The target here is a MoaD/ThiS family protein from the Asgard group; relatives in this family are small sulfur carriers that work through a C-terminal Gly-Gly tail. These are in silico predictions of binding, drawn from a model's interface score, and both the structures and the outcomes below are computed, not measured.

Target sequence: MLIRFKSFGPLRRLLTTSELTLEMPEDATVNDVIHTIIESSGSDARQLLYDSGKFSGNFIVLVNKTDVDRLDGLNTRLSPGDQVIVLPHVQGG

The site mixes several surfaces. There is a greasy patch on the strands (I60, L62, I85, L87, P88), a basic group (K6, R12, R13), an acidic pair (D67, D69), and the tail running from H89 to G93. The binder is a 90-residue minibinder that touches all this with two helices.

Starting binder: HRMARIRLYRRILRRYANNIRDHHRNARDNKRTAKRLKRAAKKVPAGSGRGKRLRKRIAELKDQVVDLKEMIPFLKKLYKIVLPLLKAAL

Modelled complex:
């Protein structure tokens, strides 16, 4: 299935584009999309997105304008044509 | 559970509001820095190593400002989606 991925801030700059289209398995989750982005972008993307082995709280993650905190978090299942969006949250500290 | 939903919506709205505030501040600060560096770049030869580094940094700051200016209206739109959900849950 085709999934759209949009990013802002440091992640967008690492990817050198704001939007991507990804071919994903039919049972893919948001976490699978993030893992695919890390595999294609290398350790800089992993260091940006993960803190101590956990997905960083410094990002807002959405599926079709719905915050994944209102869904199943990173385990949220995707449908064909869904858009996954990653926005930075700037924490003072 | 209704109370859990209320706490969730408040947390999301607070996060969006904090992000909007912080992105406005960062855009302002990046504009100020780019302006200062542009003045410094006028004092050095464009082809010099320092001149090239200053122009690269100015371009990076300007790109960051464009990115921040795109994020702010998007976050405001998301805020407007979640706010009625909180009000309905109250």
């Amino acid at each position: 299935m085709l999934i759209r991925f949009k990013s802002f801030g440091p992640l967008r700059r690492l990817l050198t584009t704001s939007e991507l289209t990804l071919e994903m398995p039919e049972d893919a989750t948001v976490n699978d999309v993030i893992h695919t982005i890390i595999e294609s972008s290398g350790s800089d993307a992993r260091q940006l997105l993960y803190d101590s082995g956990k997905f960083s709280g410094n990002f807002i993650v959405l599926v079709n304008k719905t915050d994944v905190d209102r869904l199943d978090g990173l385990n949220t299942r995707l449908s064909p044509g869904d858009q996954v969006i990653v926005l930075p949250h700037v924490q003072g500290g | 559970h209704r109370m859990a939903r209320i706490r969730l919506y408040r947390r999301i709205l607070r996060r969006y509001a904090n992000n909007i505030r912080d992105h406005h501040r960062n855009a302002r600060d990046n504009k100020r820095t780019a302006k200062r560096l542009k003045r410094a770049a006028k004092k050095v030869p464009a082809g010099s190593g320092r001149g090239k580094r200053l122009r690269k940094r100015i371009a990076e700051l300007k790109d960051q400002v464009v990115d921040l200016k795109e994020m702010i209206p998007f976050l405001k739109k998301l805020y407007k989606i979640v706010l009625p959900l909180l009000k309905a849950a109250l």

In the starting pose, helix 1 of the binder ran along the acidic pair and the tail, with R15 salt-bridged to target D67 and D69. Helix 2 covered the basic group and the greasy patch: binder D63 and D67 paired with target arginines, E70 paired with K6, and F74 sat on L62, I85 and L87. Each step below is compared with the parent, meaning the best design so far.

Flagging I12F/N19V/D67N — probably much looser than the parent, which stayed in place. Binder I12 had rested on target D67 and R70, N19 on H89, and D67 had held R12 and R13 by salt bridges. F12 moved onto the I60/L87/P88 surface, V19 met only V90, and N67 held nothing steadily. The whole pose changed, so blame is hard to assign, but losing the charge at binder D67 plausibly hurt beside two arginines.

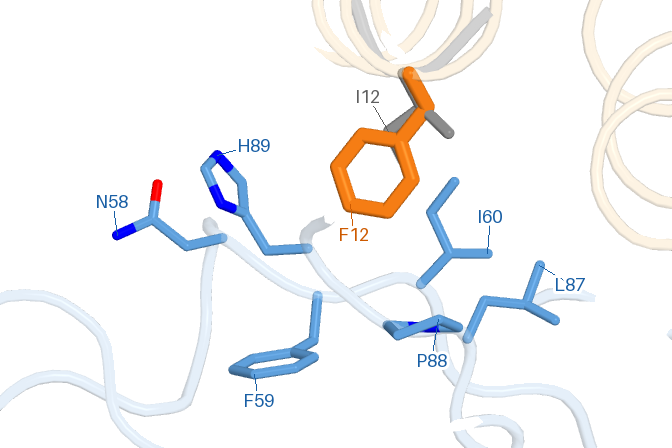
Close-up of I12F, with the old binder laid onto the new pose: old side chain gray, new one orange, target residues N58, F59, I60, L87, P88 and H89 blue. Here and below, any dashes link polar atoms that lie close in one sampled model; the discussion ignores those that don't recur across predictions.

When you put Y16F/F74L into the binder, predicted affinity for the target falls, so the parent was kept. On helix 1, Y16 had covered target I60 and H-bonded to D67; F16 kept only the I60 contact. On helix 2, F74 had filled the space over L62, I85 and L87, while L74 reached just K65. The smaller, non-aromatic side chain probably covers that greasy patch less well, though the lost H-bond may matter too.

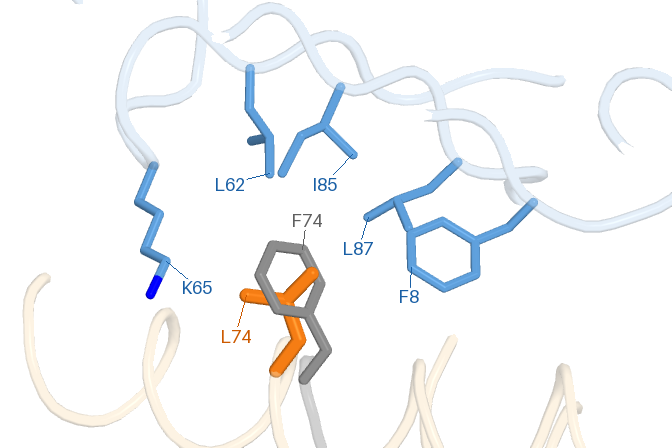
Close-up of F74L, with target residues F8, L62, K65, I85 and L87.

With N19F/R55Y/Q64D in place, the binder was predicted to outperform the parent, and it became the new parent. F19, on helix 1, now covered target I60, P88 and H89, where N19 had met only H89. D64, on helix 2, formed a salt bridge with R13 that Q64 could not. Position 55 touched nothing before or after. Binder R15 also swapped its D67 salt bridge for H-bonds to the backbone of G57 and F59. A greasy ring on a greasy patch and an acid facing an arginine both make sense, but the step doesn't separate them.

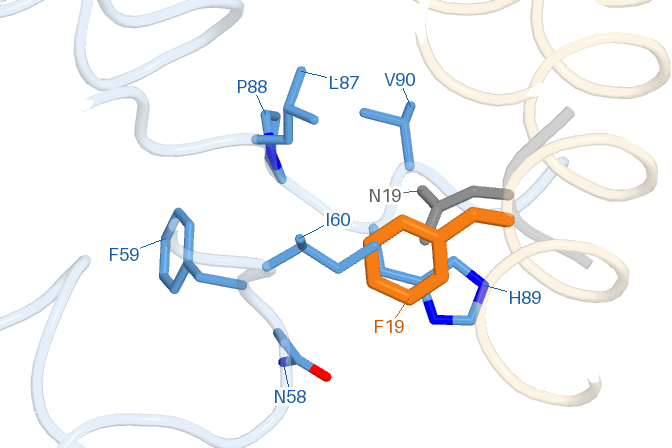
Close-up of N19F, with target residues N58, F59, I60, L87, P88, H89 and V90.

For binding to the target, E60D/L78Q/L85R was predicted to be harmful, and the parent stayed. All three sit on helix 2. L78 had rested on target L62 and K65; Q78 kept L62 and added H-bonds to the backbone of K65 and D67. E60 lost a faint contact with R13, and R85 landed against R70. F74 also let go of K65 and L87. Two positive charges side by side at R85 and R70 is a likely cost, and the new H-bonds evidently didn't make up the difference.

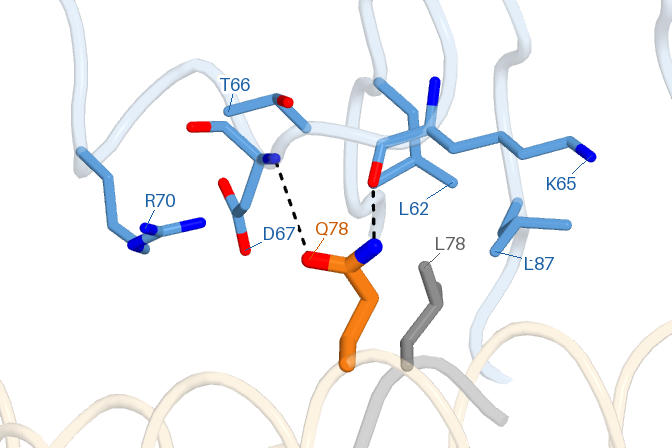
Close-up of L78Q, with target residues L62, K65, T66, D67, R70 and L87.

Think of L8K/D64Q/D67N as a large predicted downgrade to binding; the parent was kept. L8 had sat by target D69 on helix 1, while D64 and D67 on helix 2 had salt-bridged R13 and R12. The model couldn't place the variant reliably, so there are no new contacts to read. The reasonable inference is that removing two negative charges opposite the arginines weakened the docking, whatever K8 contributed.

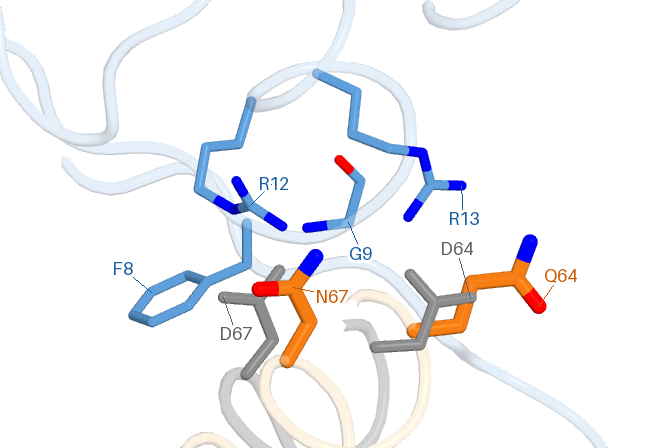
Close-up of D67N and D64Q, with the variant laid onto the earlier design's pose and target residues F8, G9, R12 and R13.

Quick pass on E70D/F74S: it seems to hurt binding badly, by prediction, and the parent stayed. Binder E70 had paired with target K6 and leaned on F8; F74, one turn along helix 2, had covered L62, K65, I85 and L87. No dependable pose came back for the variant. S74 is small and polar, a poor match for a greasy patch, while D70 keeps the charge on a shorter side chain. The step can't say which cost more.

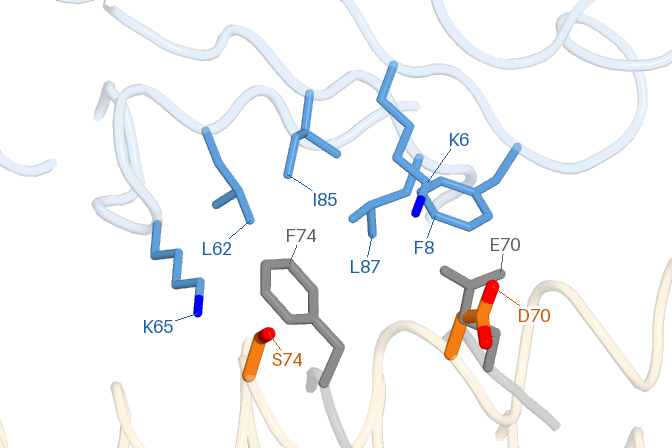
Close-up of F74S and E70D, with target residues K6, F8, L62, K65, I85 and L87.

Flagging F19I/D22L — probably looser than the parent, which carried on. I19 still touched target I60 and H89 but lost P88. D22, a turn further along helix 1, had H-bonded to H89 and sat near Q91; L22 only grazed H89 and V90. R15 regained its D67 salt bridge but dropped its H-bonds to the backbone of G57 and F59. Less bulk at 19 and no polar partner for H89 both fit the result.

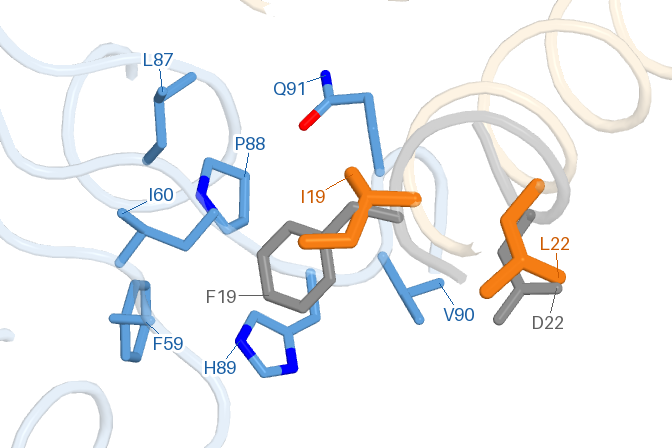
Close-up of F19I and D22L, with target residues F59, I60, L87, P88, H89, V90 and Q91.

When you put I12L/L68M into the binder, predicted affinity for the target rises, and this became the new parent. The direct contacts don't explain it. L12 touched the same target residues as I12 had, D69 and R70, and M68 on helix 2 gave up the contact L68 had made with V90. Elsewhere, N26 gained an H-bond to the backbone of V90, while F74 picked up F8 but left L62 and K65. A slight resettling of the helices is possible, no more than that.

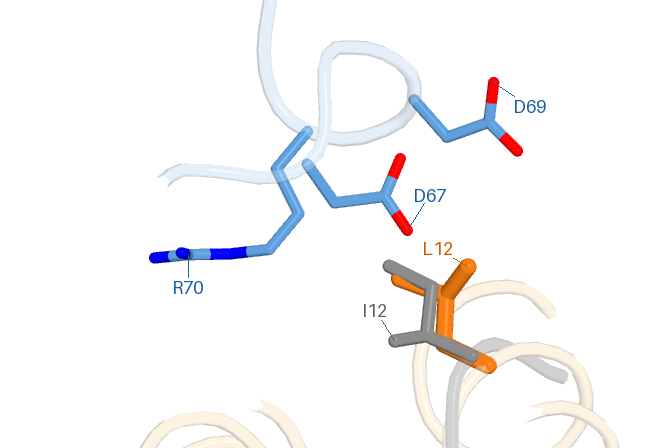
Close-up of I12L, with target residues D67, D69 and R70.

With F19V/D63E/D64M in place, the binder was predicted to underperform the parent by a wide margin, so nothing was carried forward. V19 kept H89 but lost target I60 and P88. On helix 2, D63 had salt-bridged R12 and D64 had salt-bridged R13; E63 held nothing steadily and M64 just brushed R13 and G92. The loss of both acid-arginine pairs is a natural suspect. Note that E63 still carries the charge, so charge alone wasn't enough there.

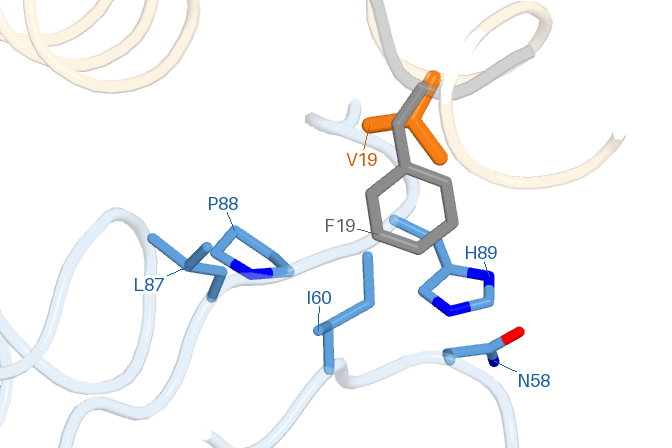
Close-up of F19V, with target residues N58, I60, L87, P88 and H89.

For binding to the target, A27I/D29I was predicted to be beneficial, and it became the new parent. Both lie on helix 1. I29 gained a contact with target G92, where D29 had touched nothing; I27 made no steady contact, just like A27. H23 lost an H-bond to the backbone of P88. A greasy side chain against the uncharged glycine tail probably helps, though I27 could be acting in some way the contacts don't show.

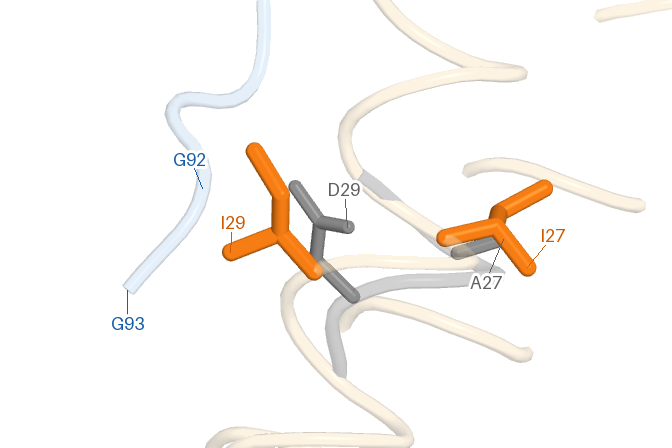
Close-up of D29I and A27I, with target residues G92 and G93.

Think of F19V/E60K/F74E as a large predicted downgrade to binding; the parent stayed. F19 had covered target I60, P88 and H89, F74 had covered F8 and I85, and E60 had only grazed R13. The variant had no trustworthy pose, so its contacts can't be compared. The likeliest trouble is a charged E74 where the target offers a greasy surface, but V19 and K60 came along with it.

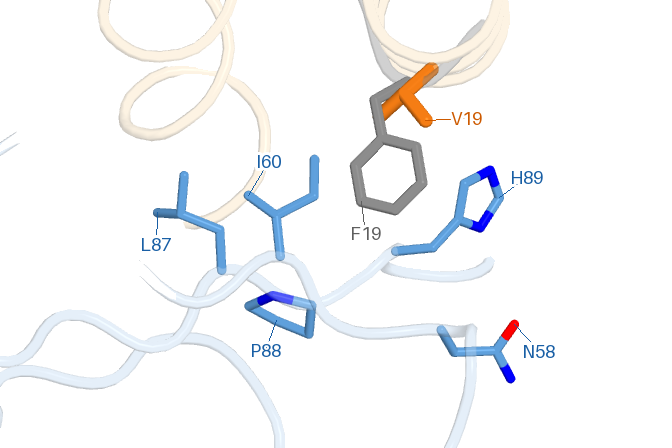
Close-up of F19V, with the variant laid onto the earlier design's pose and target residues N58, I60, L87, P88 and H89.

Quick pass on N26Q/D64Y: it seems to hurt binding a lot, again as a prediction, and the parent was kept. On helix 1, N26 had H-bonded to the backbone of target V90 and touched Q91 and G92; Q26, one carbon longer, only sat against V90. Y64 still leaned on R13 but had no charge to pair with it. H-bonds from H23, N30 and T33 to the tail backbone went too, so the tail seems to have lost its grip on helix 1.

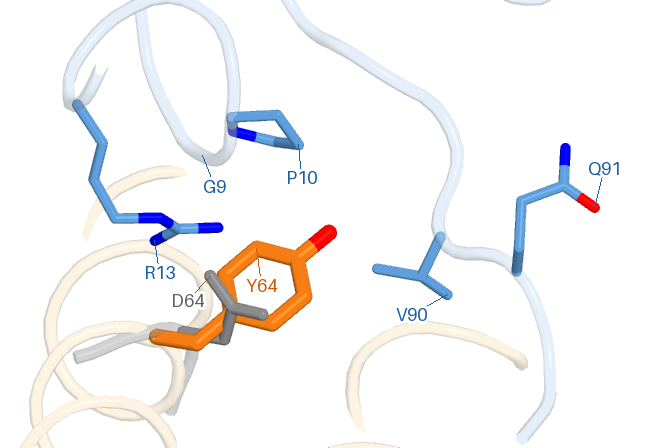
Close-up of D64Y, with target residues G9, P10, R13, V90 and Q91.

Flagging R57A/E70Y — probably far looser than the parent, which remained. E70 had salt-bridged target K6 and rested on F8; Y70 merely skimmed F8. R57, also on helix 2, had brushed G93, and A57 did not. N30 and H23 lost H-bonds to the tail backbone as well. Tyrosine has no negative charge to offer K6, which is the simplest reading.

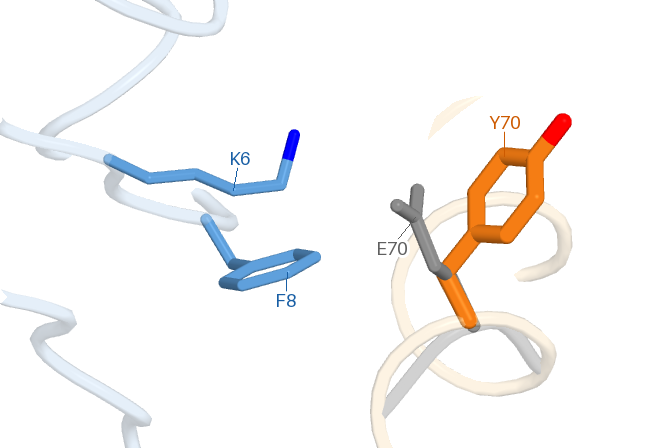
Close-up of E70Y, with target residues K6 and F8.

When you put D22S/D67L into the binder, predicted affinity for the target falls sharply, and the parent stayed. D22 had H-bonded to target H89. D67 had salt-bridged R12, H-bonded to the backbone of G9 and leaned on F8. The variant's pose was too uncertain to interpret. Leucine can neither pair with R12 nor H-bond to G9, a probable reason, with S22 an unresolved second factor.

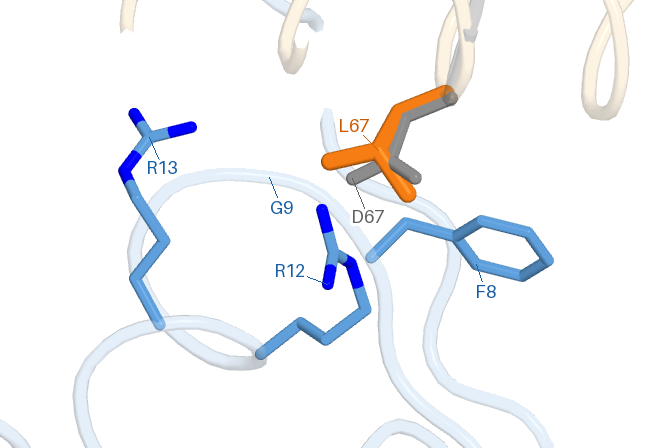
Close-up of D67L, with the variant laid onto the earlier design's pose and target residues F8, G9, R12 and R13.

With N26S/D67W in place, the binder was predicted to underperform the parent, so the parent was kept. W67 did find surface, covering target F8, G9, P88 and V90, but it gave up the R12 salt bridge and the G9 backbone H-bond. S26 just grazed V90, Q91 and G92 and lost the V90 H-bond. H23 and N30 lost tail H-bonds too. Apparently the added aromatic contact didn't repay the lost polar ones.

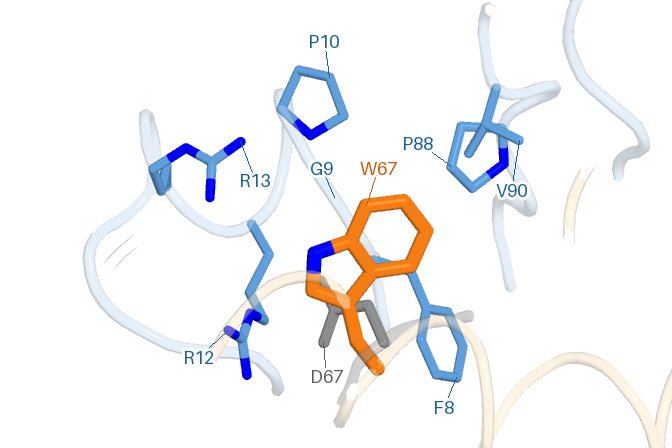
Close-up of D67W, with target residues F8, G9, P10, R12, R13, P88 and V90.

For binding to the target, D64Q/F74E was predicted to be strongly harmful, and the parent was unchanged. D64 had salt-bridged target R13 and touched V90; F74 had sat on F8 and I85. No reliable pose was returned, so only the old contacts can guide us. Q64 loses a charge facing R13 and E74 adds one facing a greasy patch, so each is a plausible mismatch.

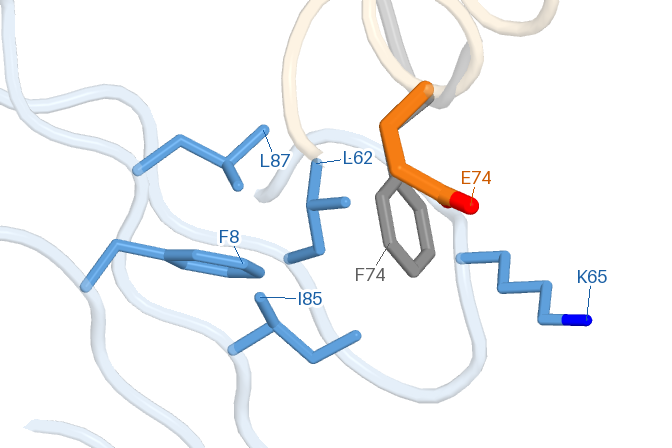
Close-up of F74E, with the variant laid onto the earlier design's pose and target residues F8, L62, K65, I85 and L87.

Think of N30E/R57K as a predicted downgrade to binding; the parent stayed. N30, on helix 1, had H-bonded to the backbone of target G93, and E30 made no steady contact. K57 lost the faint touch R57 had on G93. R11 also dropped its salt bridge with D69, and N26 its H-bond to V90, while H23 picked up contacts at P88 and H89. Losing asparagine's hold on the tail is the likeliest cost.

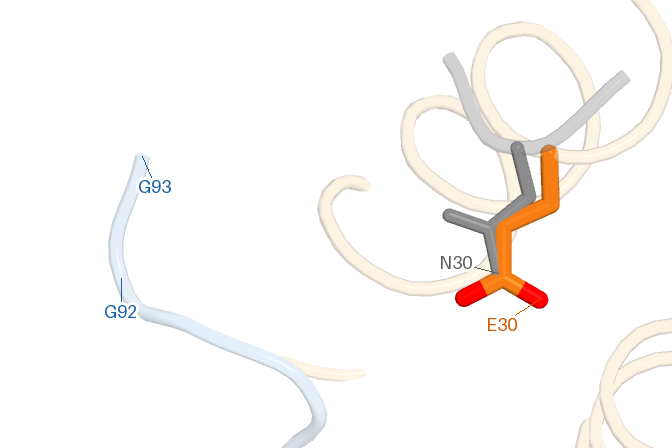
Close-up of N30E, with target residues G92 and G93.

The best design is therefore the parent that came out of the A27I/D29I step. It carries I12L, N19F, A27I, D29I, R55Y, Q64D and L68M, and is predicted to be far better than the start.

Final binder: HRMARIRLYRRLLRRYANFIRDHHRNIRINKRTAKRLKRAAKKVPAGSGRGKRLYKRIAELKDDVVDMKEMIPFLKKLYKIVLPLLKAAL

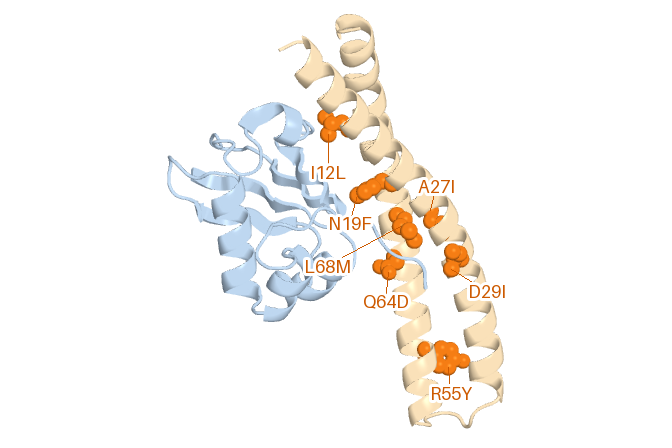
The whole final complex, target pale blue and binder pale orange, with the side chains that differ from the start shown as orange spheres.

So what does this target want from a binder? Mutations always came in groups, so treat these as what the predictions favor, not as proven single effects.

On helix 2, they favor acids facing the basic group: D63 and D64 toward target R12 and R13, D67 toward R12 and the G9 backbone, and E70 toward K6. Every replacement tried at 67 (N, L, W) came in a losing step, as did Q, M and Y in place of D64. Keeping the charge may not suffice, since D63E and E70D were also in losing steps.

For the greasy patch, they favor phenylalanine at 74 and 19. L, S and E at 74 all sat in losing steps, as did I and V at 19. L12 is favored over I12, for reasons the contacts leave open.

For the tail, they favor side chains on helix 1 that can H-bond to its backbone, N26 and N30 especially, with I29 against G92 and D22 reaching H89. Avoid placing positive charge near target R70, charge on the greasy patch, or swaps that cost the tail its H-bonds.